# Mutating a nanobody against a HicB-like antitoxin

The target was a HicB-like antitoxin of toxin-antitoxin system domain-containing protein from Bacillota.

Target sequence: MKTLSDYMKMNYRMEIVEDAEEGGFVVSFPELSGCLTCGDTKEKAIVNAIDAKRAWFEAALEAGMEINIPGAPSKDI

Starting nanobody, numbered sequentially along the chain: EVKLVESGGGLVQPGGSLRLSCAASGSSFGLNVMGWYRQTPGKQRDLVADITLLRKTNYGDSVKGRFTISRDNTKNTVYLQMNSLKPEDTAVYYCYGQLFPFLEYWGQGTQVTVSS

Predicted structure:
């Protein structure tokens, strides 16, 4: 059984995109559905994204949701 | 835990304006979707407007052209500018937030009353 700590150690892909219209940055984890946030600097956006990732796992574990393993192929690949 | 705190409701005459605000607390990061629903007694909550983190907006048909939603991502705050108010806009307005697709939050509601 995997815990919050176990998932936080896994290497999920992070994407950072500059918001040219309003300024600032949007950070997402594409492998984690709907896990994204923003910040007014790259450093703040990354810190916020790590916090969002932790909150995502906490909510997913409490809800009993399946959590993707990063880069893991299905058994029959 | 995320909490939504509304402000800006009240009594206004027809044709008047109000601006609602809702701040999200308990999170150091923005919510994917924020917005407003309204409810009159005996009816379901109806979408008024919502806005995504990337500022994509969606409006209920009865408020298009009169209401404008916006958000300040640095303050985790959503605003609703309500212009040309009508008696039919009288309702309790609830702030809505979606942190993740499977995790939604609601405010306590703020009363908006439009009467002569």
């Amino acid at each position: 059984m995997k815990t919050l700590s176990d998932y936080m150690k896994m290497n999920y892909r992070m994407e950072i995109v500059e918001d040219a219209e309003e300024g600032g940055f949007v950070v997402s984890f594409p492998e984690l559905s709907g896990c994204l946030t923003c910040g007014d600097t790259k450093e703040k956006a990354i810190v916020n994204a790590i916090d969002a990732k932790r909150a995502w796992f906490e909510a997913a574990l409490e809800a009993g949701m399946e959590i993707n393993i990063p880069g893991a192929p299905s058994k029959d690949i | 835990e995320v909490k939504l705190v509304e402000s800006g409701g009240g009594l206004v005459q027809p044709g008047g304006s109000l601006r609602l605000s809702c701040a999200a607390s308990g999170s150091s990061f923005g919510l994917n979707v924020m917005g407003w629903y309204r409810q009159t007694p005996g009816k379901q909550r109806d979408l008024v407007a919502d806005i995504t983190l990337l500022r994509k907006t969606n409006y209920g048909d009865s408020v298009k052209g009169r209401f404008t939603i916006s958000r300040d991502n640095t303050k985790n705050t959503v605003y609703l500018q309500m212009n040309s108010l009508k008696p039919e806009d009288t309702a309790v307005y609830y702030c809505y937030g979606q942190l993740f697709p499977f995790l939604e939050y609601w405010g306590q509601g703020t009363q908006v009353t439009v009467s002569s």

All structures were computed rather than measured, so read every effect on binding as a prediction.

## p.Arg55His

In the nanobody's CDR2, p.Arg55His replaced an arginine that lay against target Glu22 and formed a salt bridge with it. The prediction hardly moved, and the starting sequence remained the working design. Histidine kept the contact through a hydrogen bond, suggesting that a neutral polar partner could also serve this glutamate.

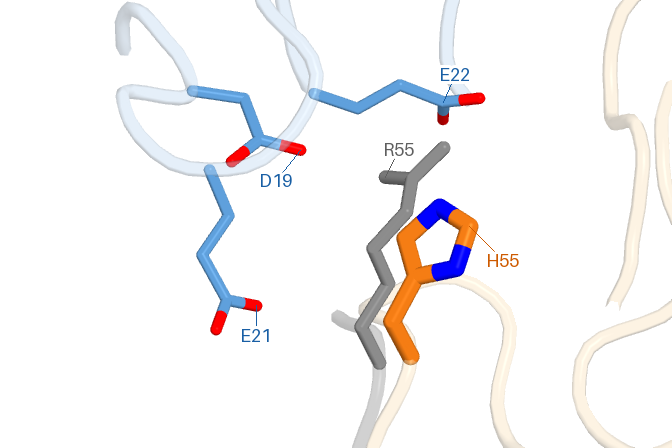
Binder p.Arg55His, with the old side chain in gray, the new one in orange, and target Asp19, Glu21 and Glu22 in blue. Each close-up shows one of several predicted models, with close polar atoms joined by dashes; the text counts only contacts that most of the models share.

## p.Leu54Tyr + p.Phe100Tyr

Tyrosines replaced binder Leu54, which touched target Val26, and CDR3 Phe100, which rested on the target's helical Ala55 and Trp56. The calculation disfavored the pair, and it was dropped. The nanobody could no longer be placed reliably, leaving no contacts to show which mutation was responsible.

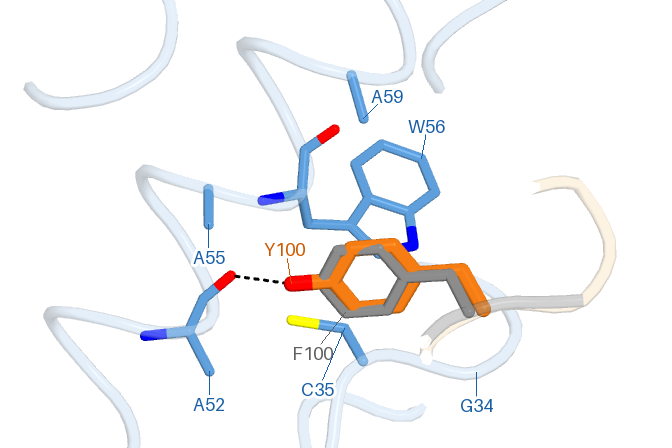
Binder p.Phe100Tyr near target Ala52, Ala55, Trp56 and Ala59.

## p.Arg55Lys + p.Phe102Thr

This design changed binder Arg55, the partner of target Glu22, and binder Phe102, which covered target Trp56, Ala59, Ala60 and Met65. It came out level with the working design and was not kept.

Lysine formed salt bridges to target Asp19 and Glu22, while threonine retained only Met65. In the binder's framework, Asn73 gained a backbone hydrogen bond to Glu22, and Asp72 brought a like charge close to it. The polar gains may have offset the lost hydrophobic packing.

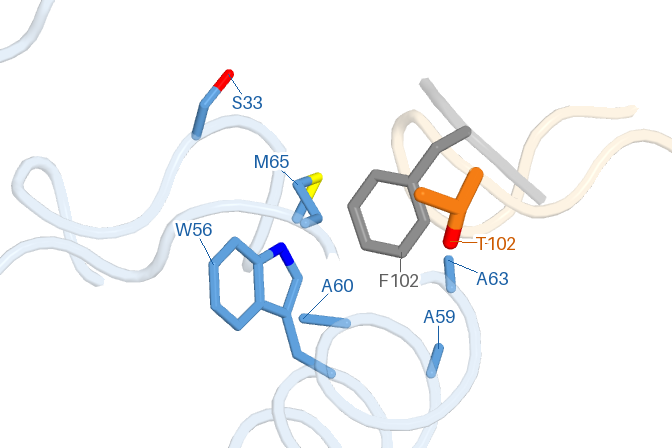
Binder p.Phe102Thr with target Trp56, Ala59, Ala60 and Met65.

## p.Leu53Ala + p.Pro101Glu

Binder Leu53, lying on the target strand at Thr37 and Cys38, became alanine, and binder Pro101, against target loop residue Gly34, became glutamate. The predicted effect was neutral, so neither was retained. Alanine only grazed target Val26 and Leu36, whereas glutamate stayed against Gly34 and hydrogen-bonded to target Ser33. A loss at one site may have balanced a gain at the other.

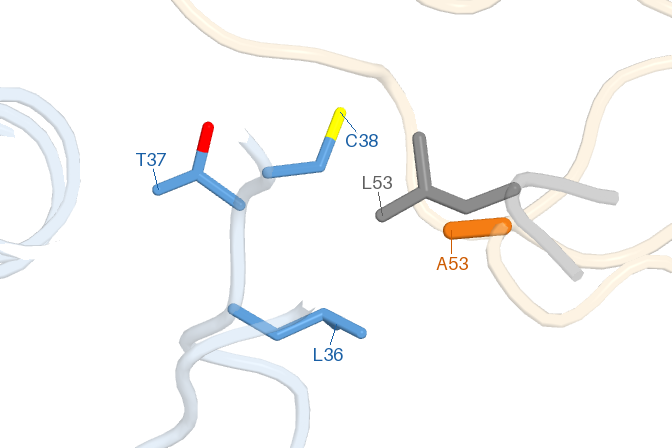
Binder p.Leu53Ala beside target Leu36, Thr37 and Cys38.

## p.Leu54Tyr

Here binder Leu54, the neighbor of target Val26, became tyrosine alone. The design tied in silico and was set aside. The ring reached target Val26 and Leu36, but binder Asn32 lost its hydrogen bond to the target Gly34 backbone. Since this tyrosine was tolerated, p.Phe100Tyr was the likelier cause of the earlier pair's setback.

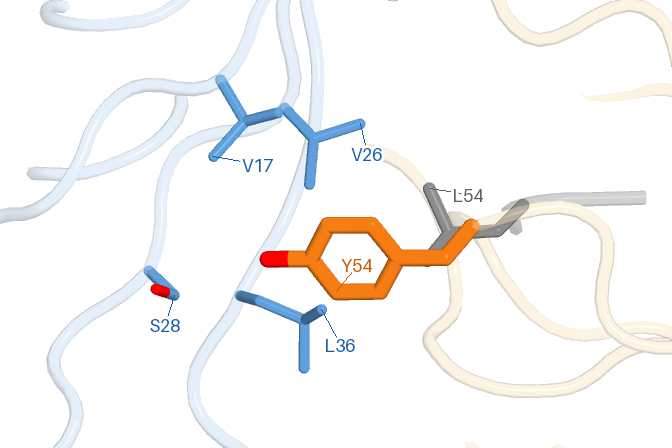
Binder p.Leu54Tyr among target Val17, Val26, Ser28 and Leu36.

## p.Phe100Ile + p.Pro101Leu

Aliphatic side chains replaced binder Phe100, on target Ala55 and Trp56, and binder Pro101, on target Gly34. This design underperformed in silico and was discarded. No dependable binding arrangement emerged. Branched isoleucine may have been a poor substitute for a flat ring, although the pair could not establish that.

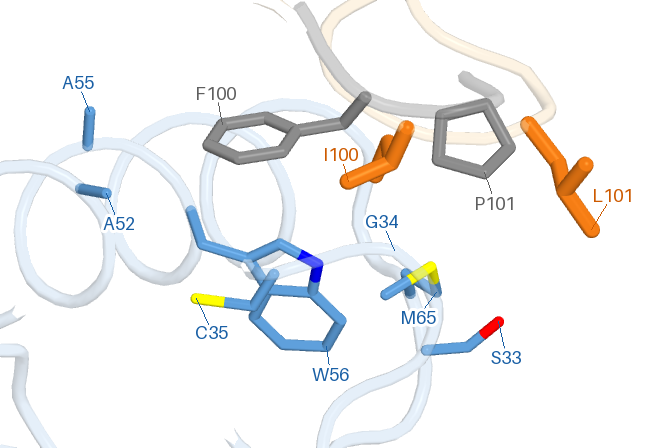
Binder p.Phe100Ile + p.Pro101Leu near target Ser33, Gly34, Ala55 and Trp56.

## p.Phe29Val + p.Phe100Leu

In CDR1, Phe29 spanned Asn48, Asp51, Ala52 and Ala55 of the target helix. It became valine, while binder Phe100, on target Ala55 and Trp56, became leucine. The combination was expected to hurt and was not adopted. The modeled complex was too uncertain to interpret, but hydrophobic character alone seemed insufficient to replace both rings.

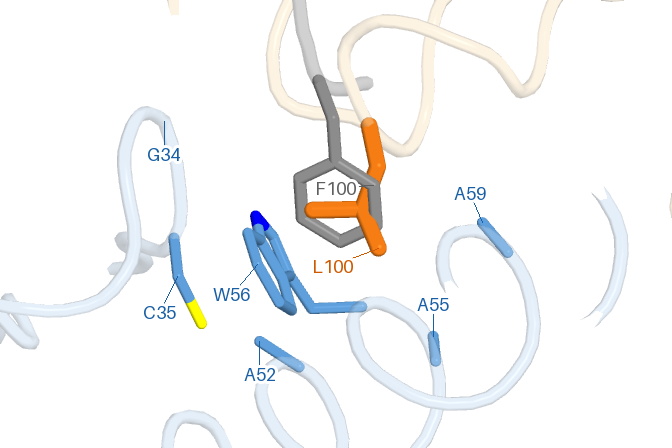
Binder p.Phe100Leu with target Ala52, Ala55, Trp56 and Ala59.

## p.Leu54Gln + p.Pro101Leu

Glutamine took the place of binder Leu54, next to target Val26, and leucine that of binder Pro101, next to target Gly34. The calculation showed no preference, and the working design stood. Glutamine merely brushed target Val26 and Leu36, while leucine preserved the Gly34 contact. Close packing at position 54 therefore appeared dispensable.

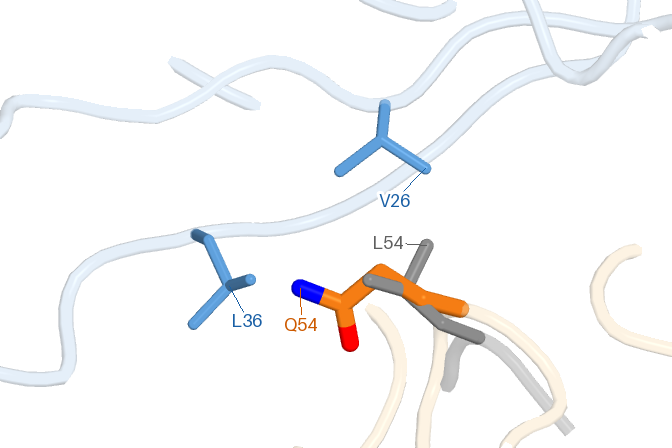
Binder p.Leu54Gln beside target Val26 and Leu36.

## p.Pro101Leu

On its own, p.Pro101Leu replaced the binder proline resting against target Gly34. It came out neither ahead nor behind and was left out. Leucine made the same contact, which pointed to p.Phe100Ile as the probable liability when the two were combined.

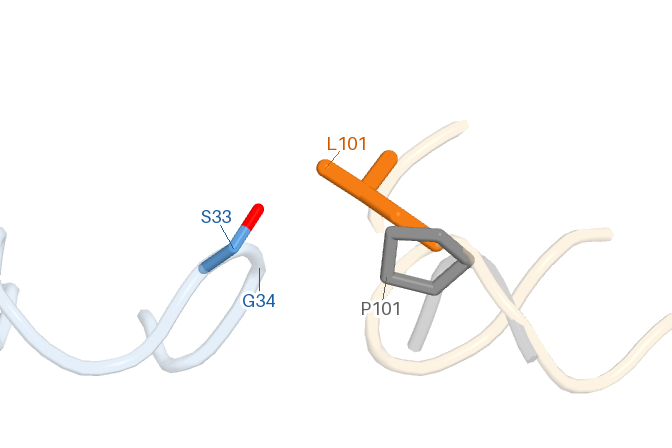
Binder p.Pro101Leu next to target Ser33 and Gly34.

## p.Ser28Asp

Binder Ser28, which hydrogen-bonded to target Asp51, became aspartate. With little predicted effect, the working design stayed unchanged. The bond disappeared, leaving a glancing contact with target Asn48. That bond had probably contributed little, as is common when water can satisfy the same groups.

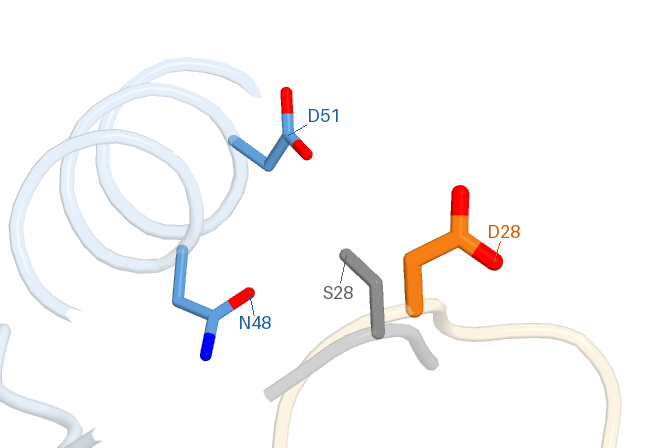
Binder p.Ser28Asp near target Asn48 and Asp51.

## p.Leu53Phe

Phenylalanine replaced binder Leu53, which sat on target Thr37 and Cys38. The design performed about equally in silico and was not carried forward. The ring added target Val26 and Leu36, and binder Arg55 gained a salt bridge to target Glu21. However, binder Asn32 lost its bond to target Gly34, and binder Asp72 approached the like-charged target Glu22, perhaps canceling the gains.

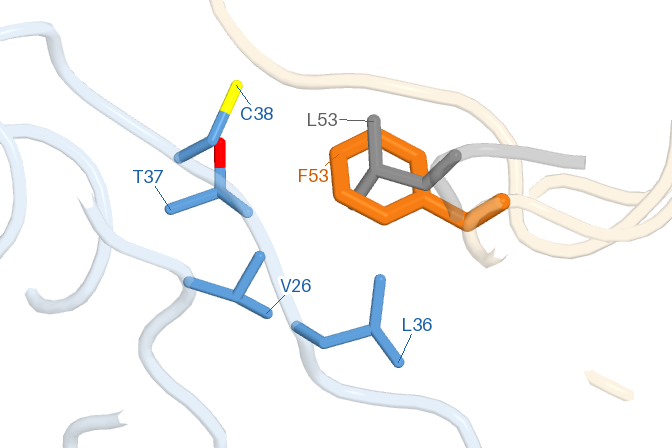
Binder p.Leu53Phe with target Val26, Leu36, Thr37 and Cys38.

## p.Phe29Ser + p.Phe100Ser

Serines replaced binder Phe29 and Phe100, which between them contacted the target helix from Asn48 to Trp56. The predicted effect was negative, and both phenylalanines stayed. No trustworthy placement was found, plausibly because small polar side chains could not cover the helix's alanine-rich face.

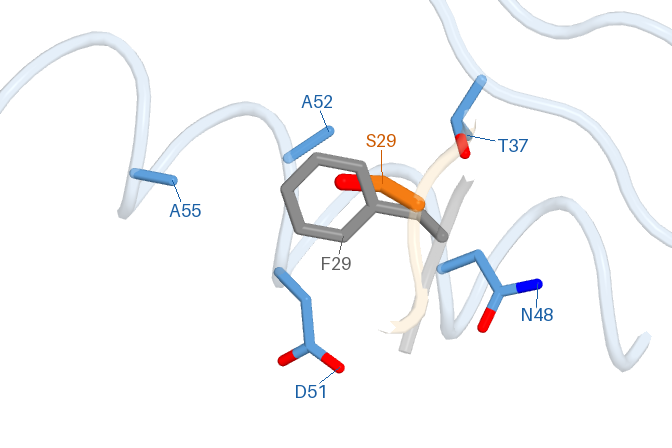
Binder p.Phe29Ser near target Asn48, Asp51, Ala52 and Ala55.

## p.Ser28Gly

This mutation removed the side chain of binder Ser28, the hydrogen-bond partner of target Asp51. The calculation was indifferent, so serine remained. Glycine only skimmed target Asn48, a second indication that the bond mattered little.

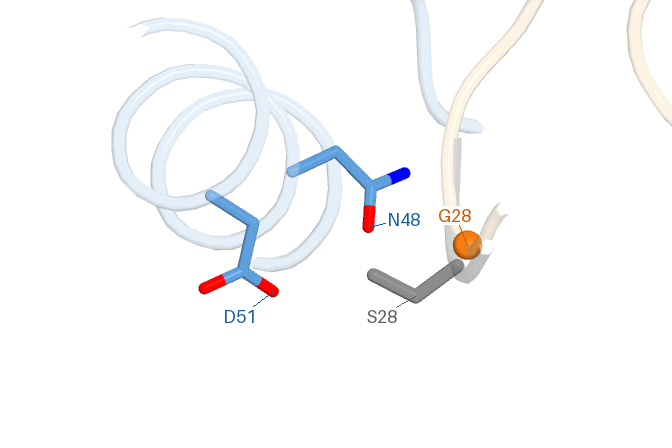
Binder p.Ser28Gly beside target Asn48 and Asp51.

## p.Asn32Ser + p.Phe100Met

Binder Asn32, bonded to the backbone of target Gly34, became serine, and binder Phe100, against target Ala55 and Trp56, became methionine. The design came out behind in the prediction and was abandoned. Its contacts could not be assigned with confidence. Every design lacking Phe100 had fallen behind, which implicated the loss of that residue, though it was never mutated alone.

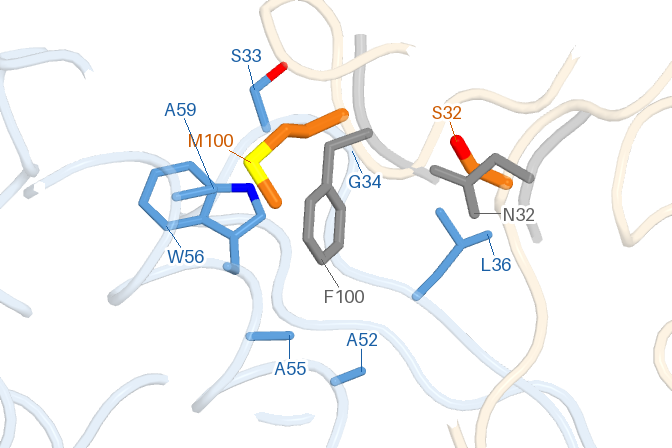
Binder p.Asn32Ser + p.Phe100Met with target Gly34, Leu36, Ala55 and Trp56.

## p.Gly30Pro

Proline replaced CDR1 Gly30, which made only faint contact with target Thr37. The calculation favored this mutation, and it entered the working design. Proline itself scarcely reached target Thr37 and Cys38, so contacts did not explain the gain. Its ring restricts the backbone and may have held the loop in a shape suited to binding.

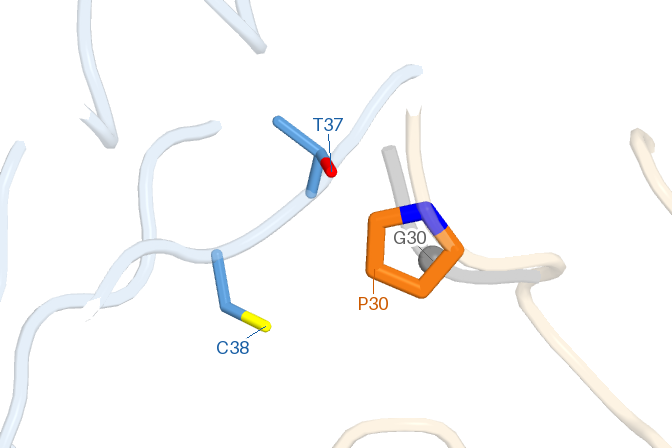
Binder p.Gly30Pro near target Thr37 and Cys38.

## p.Pro101Asp

With Pro30 in place, binder Pro101, against target Gly34, became aspartate. The result outperformed the working design in silico and succeeded it.

Aspartate nestled against target Ser33 and Gly34, hydrogen-bonding to the serine and to the glycine's backbone. Binder Pro30, Leu53 and Leu54 gained contacts with target Thr37, Val26 and Val17, respectively. Meanwhile, binder Ser28 lost its bond to target Asp51, and binder Phe29 and Leu53 lost their contacts with target Asn48 and Cys38.

The short carboxylate probably suited this loop's hydrogen-bond donors. Leucine could offer no such bonds, and glutamate had bonded only to Ser33, although both were tried without Pro30 and glutamate only alongside another mutation.

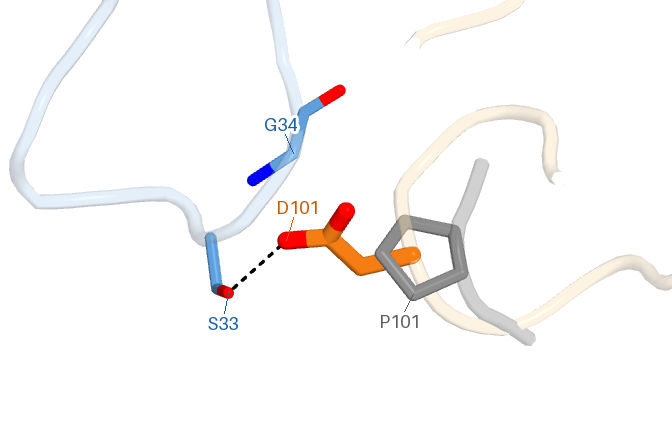
Binder p.Pro101Asp next to target Ser33 and Gly34.

## p.Asn32Ser + p.Thr57Ile

Binder Asn32, by now resting on target Leu36, became serine, and CDR2 Thr57, which had no persistent target contact, became isoleucine. The pair came out far ahead in the prediction, and both were kept.

Serine touched target Gly34 and Leu36 only lightly, isoleucine made no lasting contact, and binder Leu54 gained packing against Leu36. These modest changes did not account for so large an effect. The smaller serine may have let the surfaces settle together, or isoleucine may have steadied CDR2, but neither mutation was tested alone.

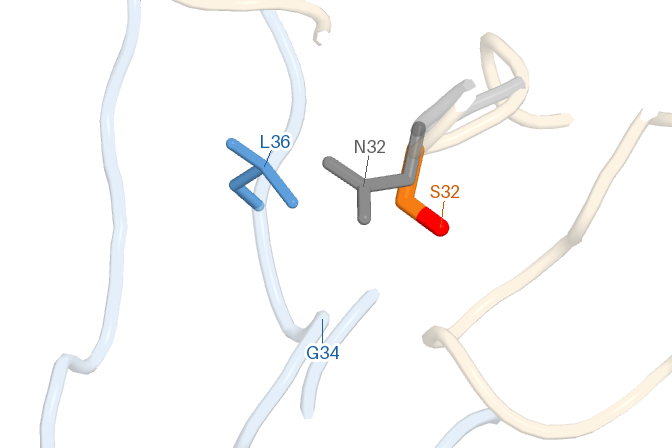
Binder p.Asn32Ser beside target Gly34 and Leu36.

## p.Gly30Pro + p.Asn32Ser + p.Thr57Ile + p.Pro101Asp

The best design overall carried these four mutations. It far outperformed the starting nanobody in silico, with a confidently modeled interface.

Final sequence: EVKLVESGGGLVQPGGSLRLSCAASGSSFPLSVMGWYRQTPGKQRDLVADITLLRKINYGDSVKGRFTISRDNTKNTVYLQMNSLKPEDTAVYYCYGQLFDFLEYWGQGTQVTVSS

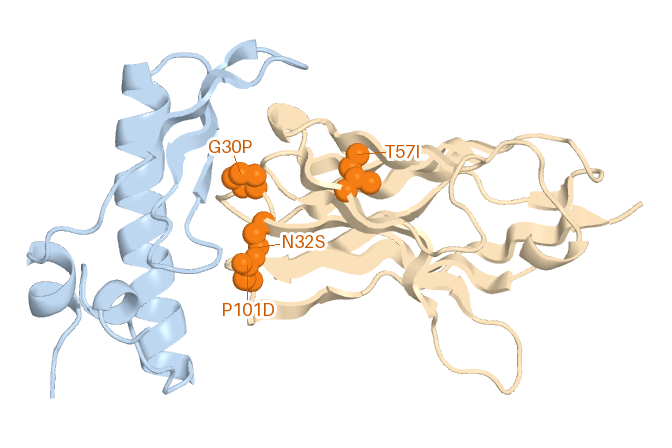
The whole final complex, with the target in pale blue, the binder in pale orange, and side chains that differ from the start as orange spheres.

## What the predictions favored

The predictions favored aromatic cover for the target helix: binder Phe29 on Asp51, Ala52 and Ala55, binder Phe100 on Ala55 and Trp56, and binder Phe102 on Trp56, Ala59, Ala60 and nearby Met65. The case was strongest for Phe100. Phe29 was only changed together with it, and loss of Phe102 was tolerated alongside p.Arg55Lys.

The target's Ser33 and Gly34 loop was best served by aspartate at binder position 101. Its acidic Asp19, Glu21 and Glu22 suited a positive or hydrogen-bonding side chain at binder position 55, supported by framework Asn73 and Thr74. Binder Leu53 and Leu54 covered target Val26 and Leu36, and larger rings at these positions brought no predicted benefit. The calculation also favored binder Pro30, and Ser32 together with Ile57, despite their sparse contacts.

The main thing to avoid was replacing Phe100, even with tyrosine or another hydrophobic residue, since every combination that did so was expected to hurt binding.